# Reading a nanobody interface on a bacterial DUF2384 protein

The starting design is a nanobody of 122 residues that sits across helices and loops of its target, a bacterial DUF2384 domain-containing protein.

Starting binder: QVQLQESGGGLVQAGGSLRLSCAASGSIESILASGWYRQAPGKEREFVATITAGGKTNYADSVKGRFTISRDNAKNTVYLQMNSLKPEDTAVYYCAVLALYSSSRGRFRSYWGQGTQVTVSS

Target: MATLAPEAADRGAVLTAAVARIADLWQWNNGRLGQVLGLSPATVSRLRHGQARLDPASKSFEAGQFLLRLFRSLDALLGSDDDAARRWLEADNLDLGGKPIDHVGTMRGLMGLCDYVDAWRARV

Co-folded model of the target and the binder:
């Protein structure tokens, strides 16, 4: 089976699959993922079932890129332990002054989480 | 509260080895990750290595193959074995942990040590 060229050429489809998988691994419902992406739960449902894709020109795509960055940074920090990642997101964090999960609904909050986790695992 | 105590720093000639230790004490429920960072004079603090609760390690490119991070969970201690040291490795080395502070509330916090000096002479 060849590496599928359409997926390599279709940034929208690639990111859509990634954020859908993240939502599955983190046990997020469509409301939570929608909060991050700025999309309705109905639209998120279509994205997660392969019936729609994120538009690379959209703010939702940009938010998805930061979500993926957060996932990769946290996954690297925690060694692909999704239970630990969920606990980290859901628990009060004294360094952040609240629960990380409460910051994912804004771009500023999502970027701040990325910065926090990146300081733990690497530069940038 | 958790306190971190680094030890094992010192002066060593290029090509030599040092082993840093970081012992964590205090009210620790669990440690999700431990790491080593370093800061040379006039430079920003940089990542060196991390080890997760599951045992996965990650290293900065500049130290891969020369440094090894490990831990002893019974002692709540993380180690950094530094081999083939270069003058560029000269820095203050800081231990850090991301720990679950209180099981009754399930709260996380990062903790940092005061640092230990490593000086590599040519």
């Amino acid at each position: 089976m060849a590496t599928l060229a359409p997926e390599a050429a279709d940034r929208g489809a690639v990111l859509t699959a990634a954020v859908a998988r993240i939502a599955d691994l983190w046990q997020w419902n469509n409301g939570r993922l929608g909060q991050v992406l700025g999309l309705s739960p109905a639209t998120v449902s279509r994205l997660r079932h392969g019936q729609a894709r994120l538009d690379p020109a959209s703010k939702s795509f940009e938010a998805g890129q930061f979500l993926l960055r957060l996932f990769r940074s946290l996954d690297a920090l925690l060694g692909s332990d999704d239970d630990a990642a969920r606990r980290w997101l859901e628990a009060d964090n004294l360094d952040l002054g609240g629960k990380p999960i409460d910051h994912v609904g804004t771009m500023r909050g999502l970027m701040g989480l990325c910065d926090y986790v990146d300081a733990w695992r690497a530069r940038v | 509260q958790v306190q971190l105590q680094e030890s094992g720093g010192g002066l060593v000639q290029a090509g030599g080895s040092l082993r840093l230790s970081c012992a964590a004490s205090g009210s620790i429920e669990s440690i999700l990750a431990s790491g080593w960072y370093r800061q040379a004079p006039g430079k920003e603090r940089e990542f060196v290595a991390t080890i997760t609760a599951g045992g996965k390690t990650n290293y900065a490119d500049s130290v891969k193959g020369r440094f090894t991070i490990s831990r002893d969970n019974a002692k709540n201690t993380v180690y950094l074995q530094m081999n083939s040291l270069k003058p560029e490795d000269t820095a203050v080395y800081y231990c850090a942990v991301l720990a679950l502070y209180s099981s009754s509330r399930g709260r996380f916090r990062s903790y940092w040590g005061q640092g230990t000096q490593v000086t590599v002479s040519s």

Numbering runs sequentially along each chain and follows no antibody scheme. The binder's CDR1 and CDR2 loops rest on target L77 and L78, while its framework meets target A119, R121 and A122. CDR3 lies along the target loop from A91 to D95 and touches target W88 and W120.

All structures and binding effects here are computed estimates, untested by experiment. Each design is compared with the baseline, the best design so far.

1. Does G54K/G106R make the binder less effective? G54 in CDR2 has no steady contact, and G106 in CDR3 only grazes target A91. No, it is predicted to be about equally effective, so the baseline stays. K54 settles against target G79 and R106 still just brushes target A91, so the longer side chains seem to find little to hold.

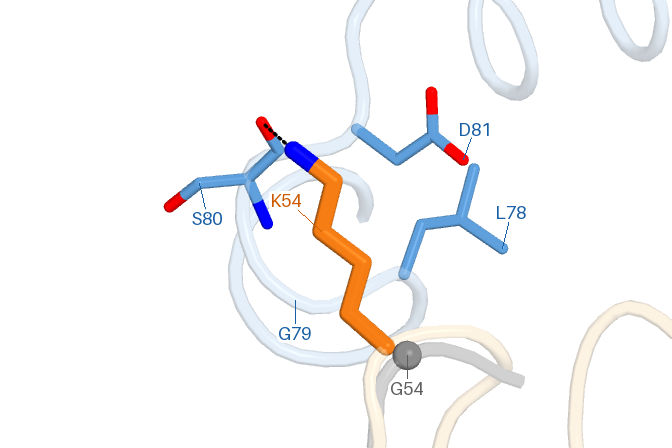
G54K near target L78, G79, S80 and D81, with the old side chain gray, the new one orange and target residues blue. Here and below, any dashes link polar atoms that lie close in one sampled model; the description keeps to bonds found in a majority of the models.

2. Weaker or stronger: the binder with T52S/G54K? T52 in CDR2 rests on target L77, and G54 has no regular partner. Much stronger, by prediction, and this becomes the baseline. S52 meets target L78, and K54 forms a salt bridge with target D81. Binder L32 gains target W88 and binder N58 hydrogen-bonds to the backbone of target A76, though binder Y37 loses its bond to target A119. K54 lacks this bridge in the previous design, so the smaller serine may let the loop shift into reach.

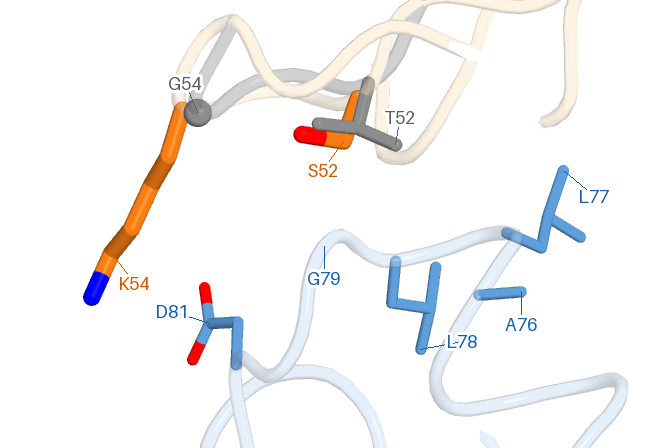
T52S/G54K beside target L77, L78 and D81.

3. Does L98W/F108H help or harm binding? In CDR3, L98 touches target W120, and F108 lies against target W88 and A91. It harms predicted binding greatly. H108 keeps those contacts, and W98 reaches target L74, L77, L78, W88, Y116 and W120, but binder L32 loses target W88. The tryptophan may crowd the site, or histidine may suit a nonpolar patch poorly. More contacts need not mean a better fit.

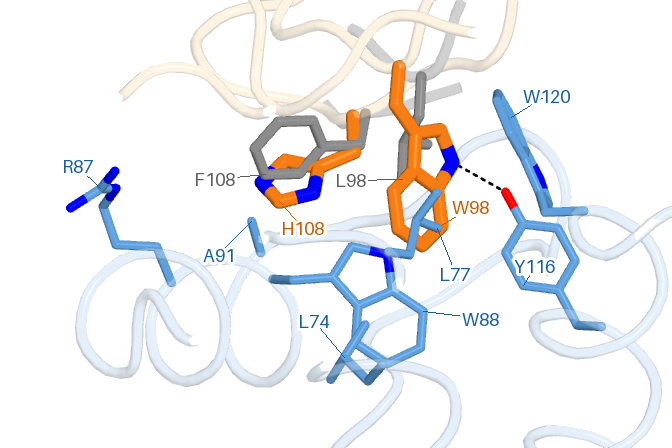
L98W/F108H among target L77, W88, A91, Y116 and W120.

4. Is S30G/L98I a better binder, a worse one, or equivalent? S30 in CDR1 skims target R87, and L98 leans on target W120. A far worse binder, as modeled. G30 has no steady contact, while I98 touches target L77 and W120. The contacts do not explain the drop, though glycine could loosen CDR1 and isoleucine's branch near the backbone could fit awkwardly.

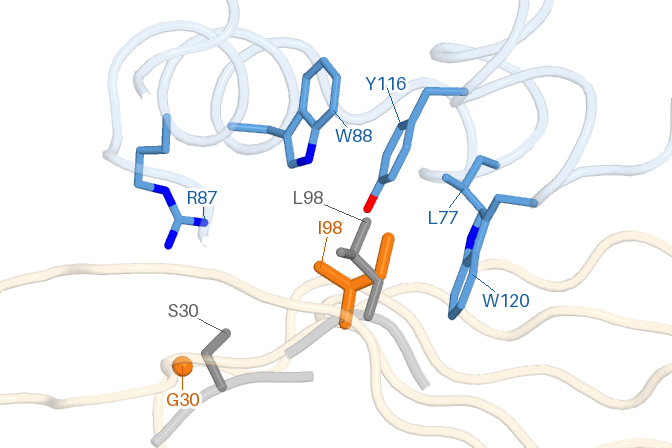
S30G/L98I with target L77, R87 and W120.

5. Does A33L/R107Q represent an improvement? A33 in CDR1 touches target L77, and R107 in CDR3 lies on target D92 and L94. Yes, a predicted improvement, and both swaps join the baseline. L33 spans target L77 and W120, while Q107 keeps the arginine's partners. Binder L32 also gains target A84, and binder K56 gains target L78. Fuller coverage of a hydrophobic patch by leucine is a plausible reason.

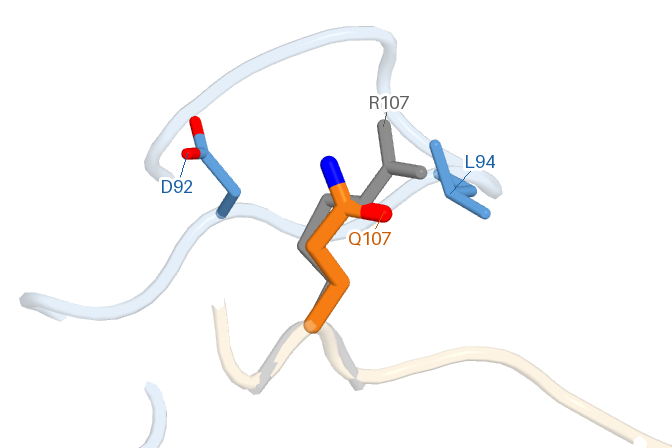
R107Q beside target D92 and L94.

6. Would S30W/S52E disrupt binding? S30 lightly touches target R87, and S52 sits against target L78. Yes, modeled binding is badly disrupted. W30 covers target A84 and R87. E52 keeps its contact but brings a negative charge near target D81, and binder K56 loses target L78. Repulsion is a likely cause, although the bulky tryptophan may contribute.

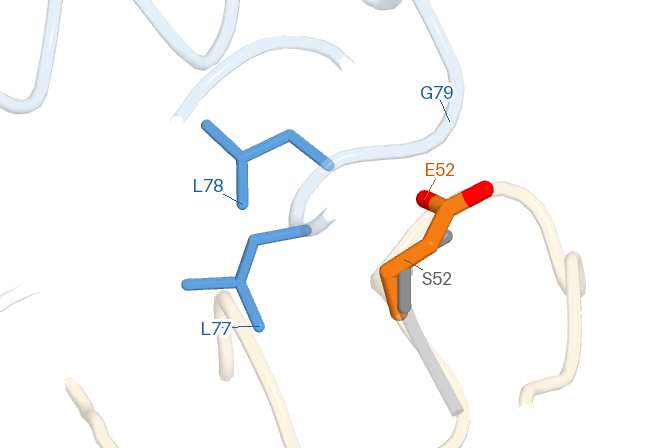
S52E near target L77, L78 and G79.

7. Does L98I/S110F render the binder less effective? Both original CDR3 residues touch target W120, and S110 hydrogen-bonds to target D95 through its backbone and side chain. Yes, it is predicted to be far less effective. No reliable bound arrangement emerges, so the new contacts are unknown. Phenylalanine lacks serine's hydroxyl and may be too large here, but L98I is also suspect.

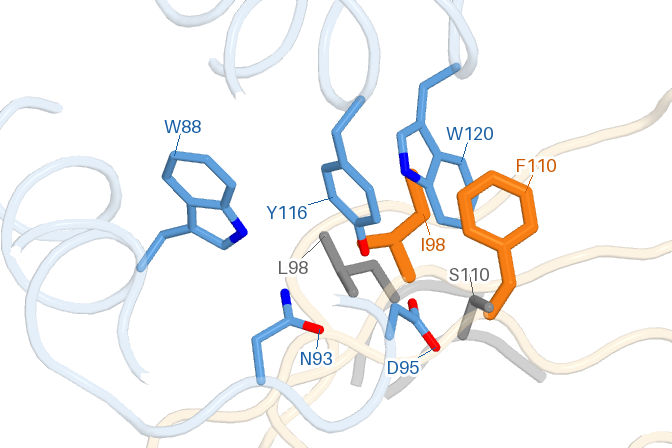
L98I/S110F laid onto the baseline's pose, near target D95, Y116 and W120.

8. Is the binder weaker or stronger with L32Q/A96G? L32 in CDR1 nestles among target L78, A84 and W88, and A96 in CDR3 touches target W120. Neither, by prediction, and the baseline stands. Q32 keeps target L78 and hydrogen-bonds to the backbone of target A84. G96 hardly reaches target W120, but binder W112 now does, so gains may offset losses.

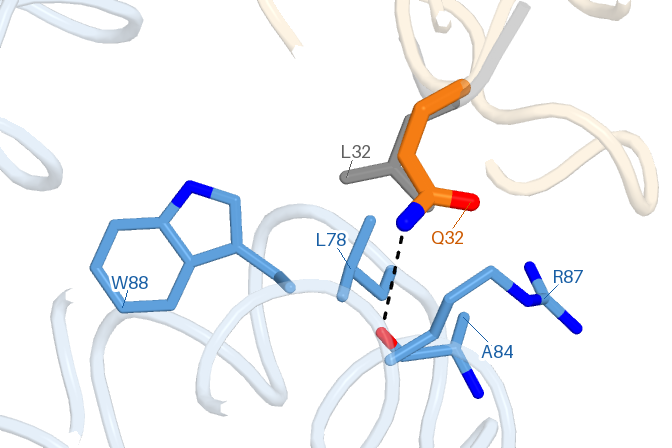
L32Q among target L78, A84, R87 and W88.

9. Plainly, does L33I/K56S help or harm? L33 contacts target L77 and W120, and K56 in CDR2 lies over target L78 and G79. Neither, really: computed binding is about the same, and neither swap is kept. I33 adds target L78 to the leucine's partners, while S56 only grazes target G79. The hydrophobic patch stays covered, which may be what matters.

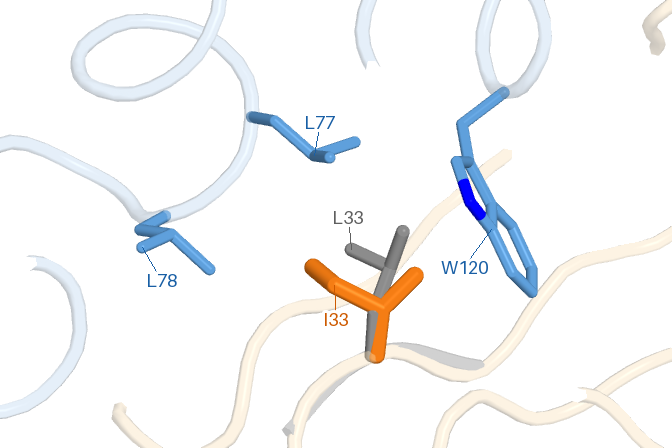
L33I against target L77, L78 and W120.

10. How does A96P/R109P rate: better, worse, or equivalent? A96 meets target W120, and R109 in CDR3 rests on target L94. Far worse in the prediction. P96 keeps its contact, but P109 leaves target L94 and merely brushes target D95 and Y116. Binder L98 and L100 gain target W88 and R87 respectively, yet binder L32 and K56 lose target L78, and binder F108 loses target A91. Proline restricts the backbone, so either swap may distort CDR3.

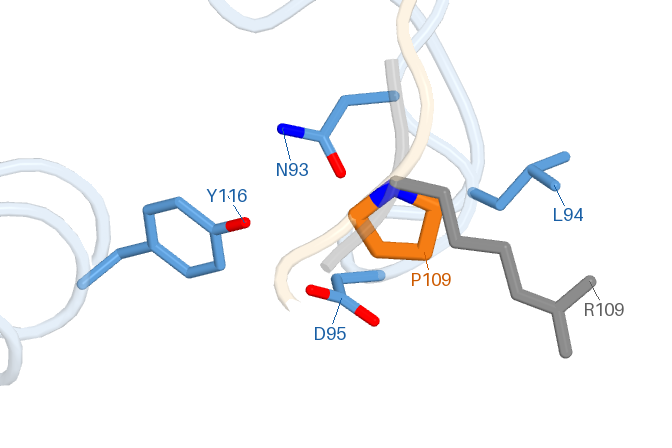
R109P near target N93, L94, D95 and Y116.

11. Is L32V/S110N an improvement? L32 touches target L78, A84 and W88, while S110 bonds to target D95 and touches target W120. No, a large predicted regression. The shorter V32 scarcely reaches target L78 and A84. N110 keeps the backbone bond to target D95, but its side chain bonds to target Y116 instead. Thinner packing or the lost serine bond may outweigh a new backbone bond between binder R45 and target V124.

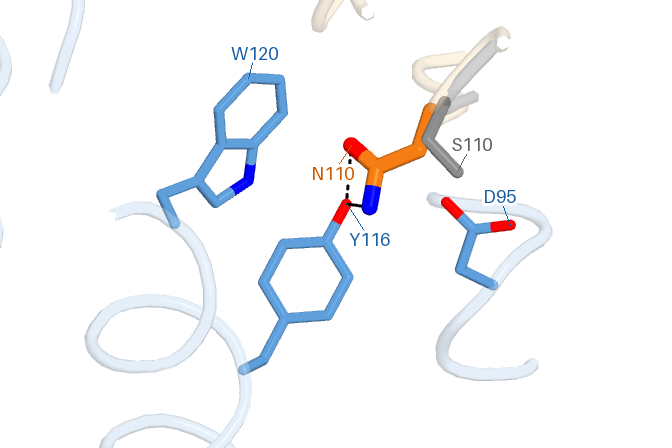
S110N with target D95, Y116 and W120.

12. Would S30G/L98Q disrupt binding? S30 grazes target R87, and L98 lies against target W120. Yes, predicted binding suffers severely. G30 loses its light contact, while Q98 stays on target W120 and hydrogen-bonds to target Y116. Binder Y101 gains target L94, and binder L32 loses target A84. Burying a polar amide may cost more than its bond repays, though the glycine could also be responsible.

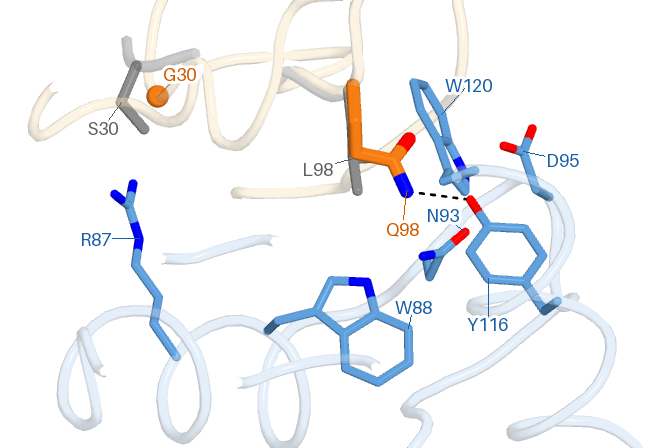
S30G/L98Q with target R87, Y116 and W120.

13. Does S30G/L33H leave the binder less effective? S30 sits at the edge of target R87, and L33 covers target L77 and W120. Yes, much less effective, as computed. G30 has no lasting contact, while H33 keeps the leucine's partners and bonds to the backbone of target L77. Binder Y101 gains target L94, but binder L32, K56 and N58 lose target A84, L78 and A76 respectively. Either swap may unsettle how CDR1 and CDR2 sit.

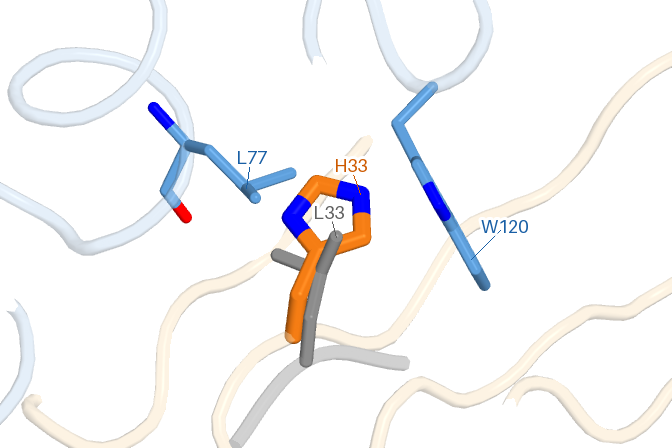
L33H beside target L77 and W120.

14. Weaker or stronger: the binder with Y101L/R109H? Y101 in CDR3 has no consistent contact, and R109 leans on target L94. Stronger, in the model, and this is the new baseline. L101 brushes target L94, while H109 rests on it and hydrogen-bonds to target D95. In the binder's framework, R45 gains a backbone bond with target V124, and E46 a salt bridge with target R123. The benefit may be local or may come from a shift in how the binder sits.

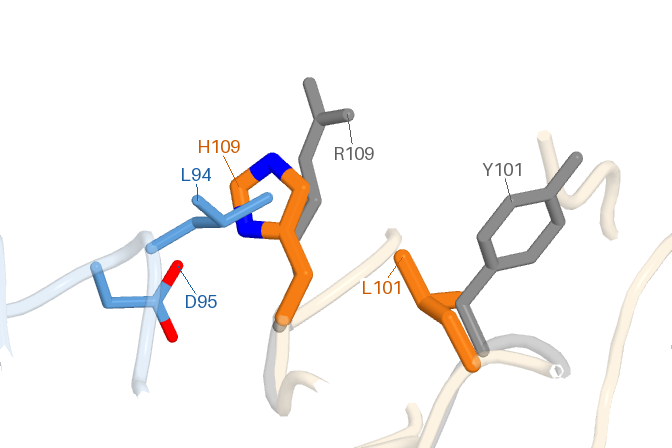
Y101L/R109H near target L94 and D95.

15. Does F108L/S110E help or harm? F108 now lies against target R87, W88, A91 and N93, and S110 bonds to target D95 beside target W120. It harms predicted binding. L108 retains the backbone bonds to target D92 and L94 but loses target R87. E110 bonds to target Y116 yet places its charge near target D95, and binder L32 loses target L78 and A84. Repulsion and reduced packing probably outweigh the hydrogen bonds gained here and elsewhere.

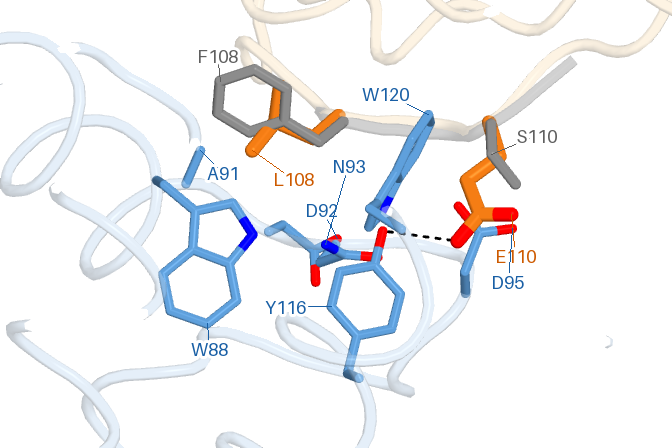
F108L/S110E among target W88, A91, D95, Y116 and W120.

16. Is Q107R/H109R better, worse, or equivalent? Q107 touches target D92 and L94, while H109 touches target L94 and bonds to target D95. About equivalent, by prediction, so the baseline holds. The restored arginines keep the packing without the histidine's bond. This suggests that A33L and Y101L matter more to the earlier gains than their companion swaps, although neither is tested alone.

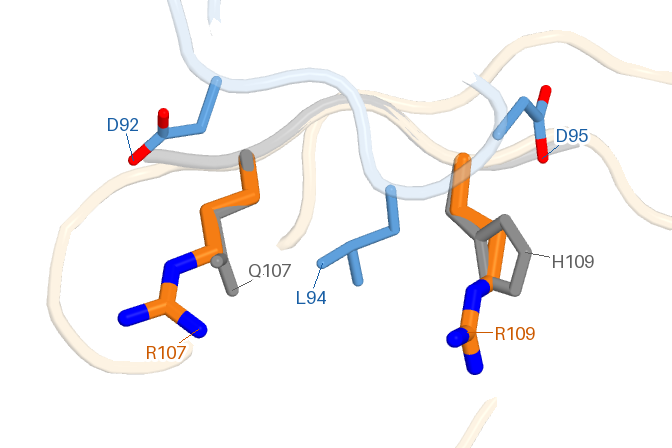
Q107R/H109R beside target D92, L94 and D95.

17. Does S52R/S110P improve binding? S52 rests on target L78, and S110 bonds to target D95 and touches target W120. No, it is a large predicted regression, with no dependable placement from which to read contacts. Proline removes both the hydroxyl and the backbone NH that can bond to aspartate, and arginine may be too bulky at position 52.

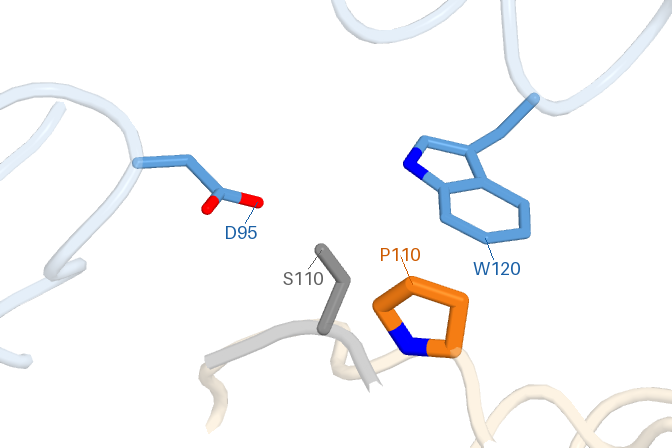
S110P near target D95 and W120.

The best design overall is design 14, which carries A33L/T52S/G54K/Y101L/R107Q/R109H. It is predicted to bind far better than the start, with a confidently modeled interface.

Final binder: QVQLQESGGGLVQAGGSLRLSCAASGSIESILLSGWYRQAPGKEREFVATISAKGKTNYADSVKGRFTISRDNAKNTVYLQMNSLKPEDTAVYYCAVLALLSSSRGQFHSYWGQGTQVTVSS

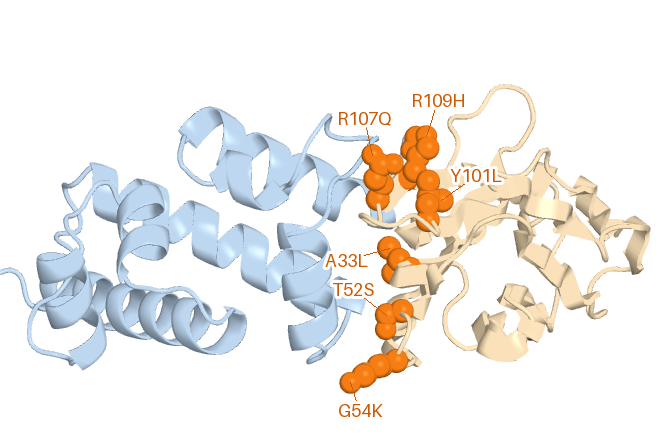
The final complex, with the target pale blue, the binder pale orange and side chains that differ from the start as orange spheres.

The predictions favor a binder that covers target L77, L78, W88 and W120 with moderately sized hydrophobic side chains. On the binder, that means leucine at 98, leucine or isoleucine at 33, and leucine at 32, where glutamine is also tolerated alongside A96G. In CDR2 they favor a small S52 together with K54, which pairs with target D81.

Along the target loop from D92 to D95, they favor binder F108, with its ring packing and backbone bonds, and a small hydrogen-bonding S110. Binder L101 accompanies a gain despite little direct contact, while positions 107 and 109 also accept arginine. Framework R45, E46 and F47 hold the target's tail.

The predictions argue against acidic side chains near target D81 or D95, prolines at the CDR3 positions tried, and bulky or polar replacements for binder L98. Every design that replaces binder S30 also fares poorly. Because the swaps come in pairs, these cautions are inferences about each position's share.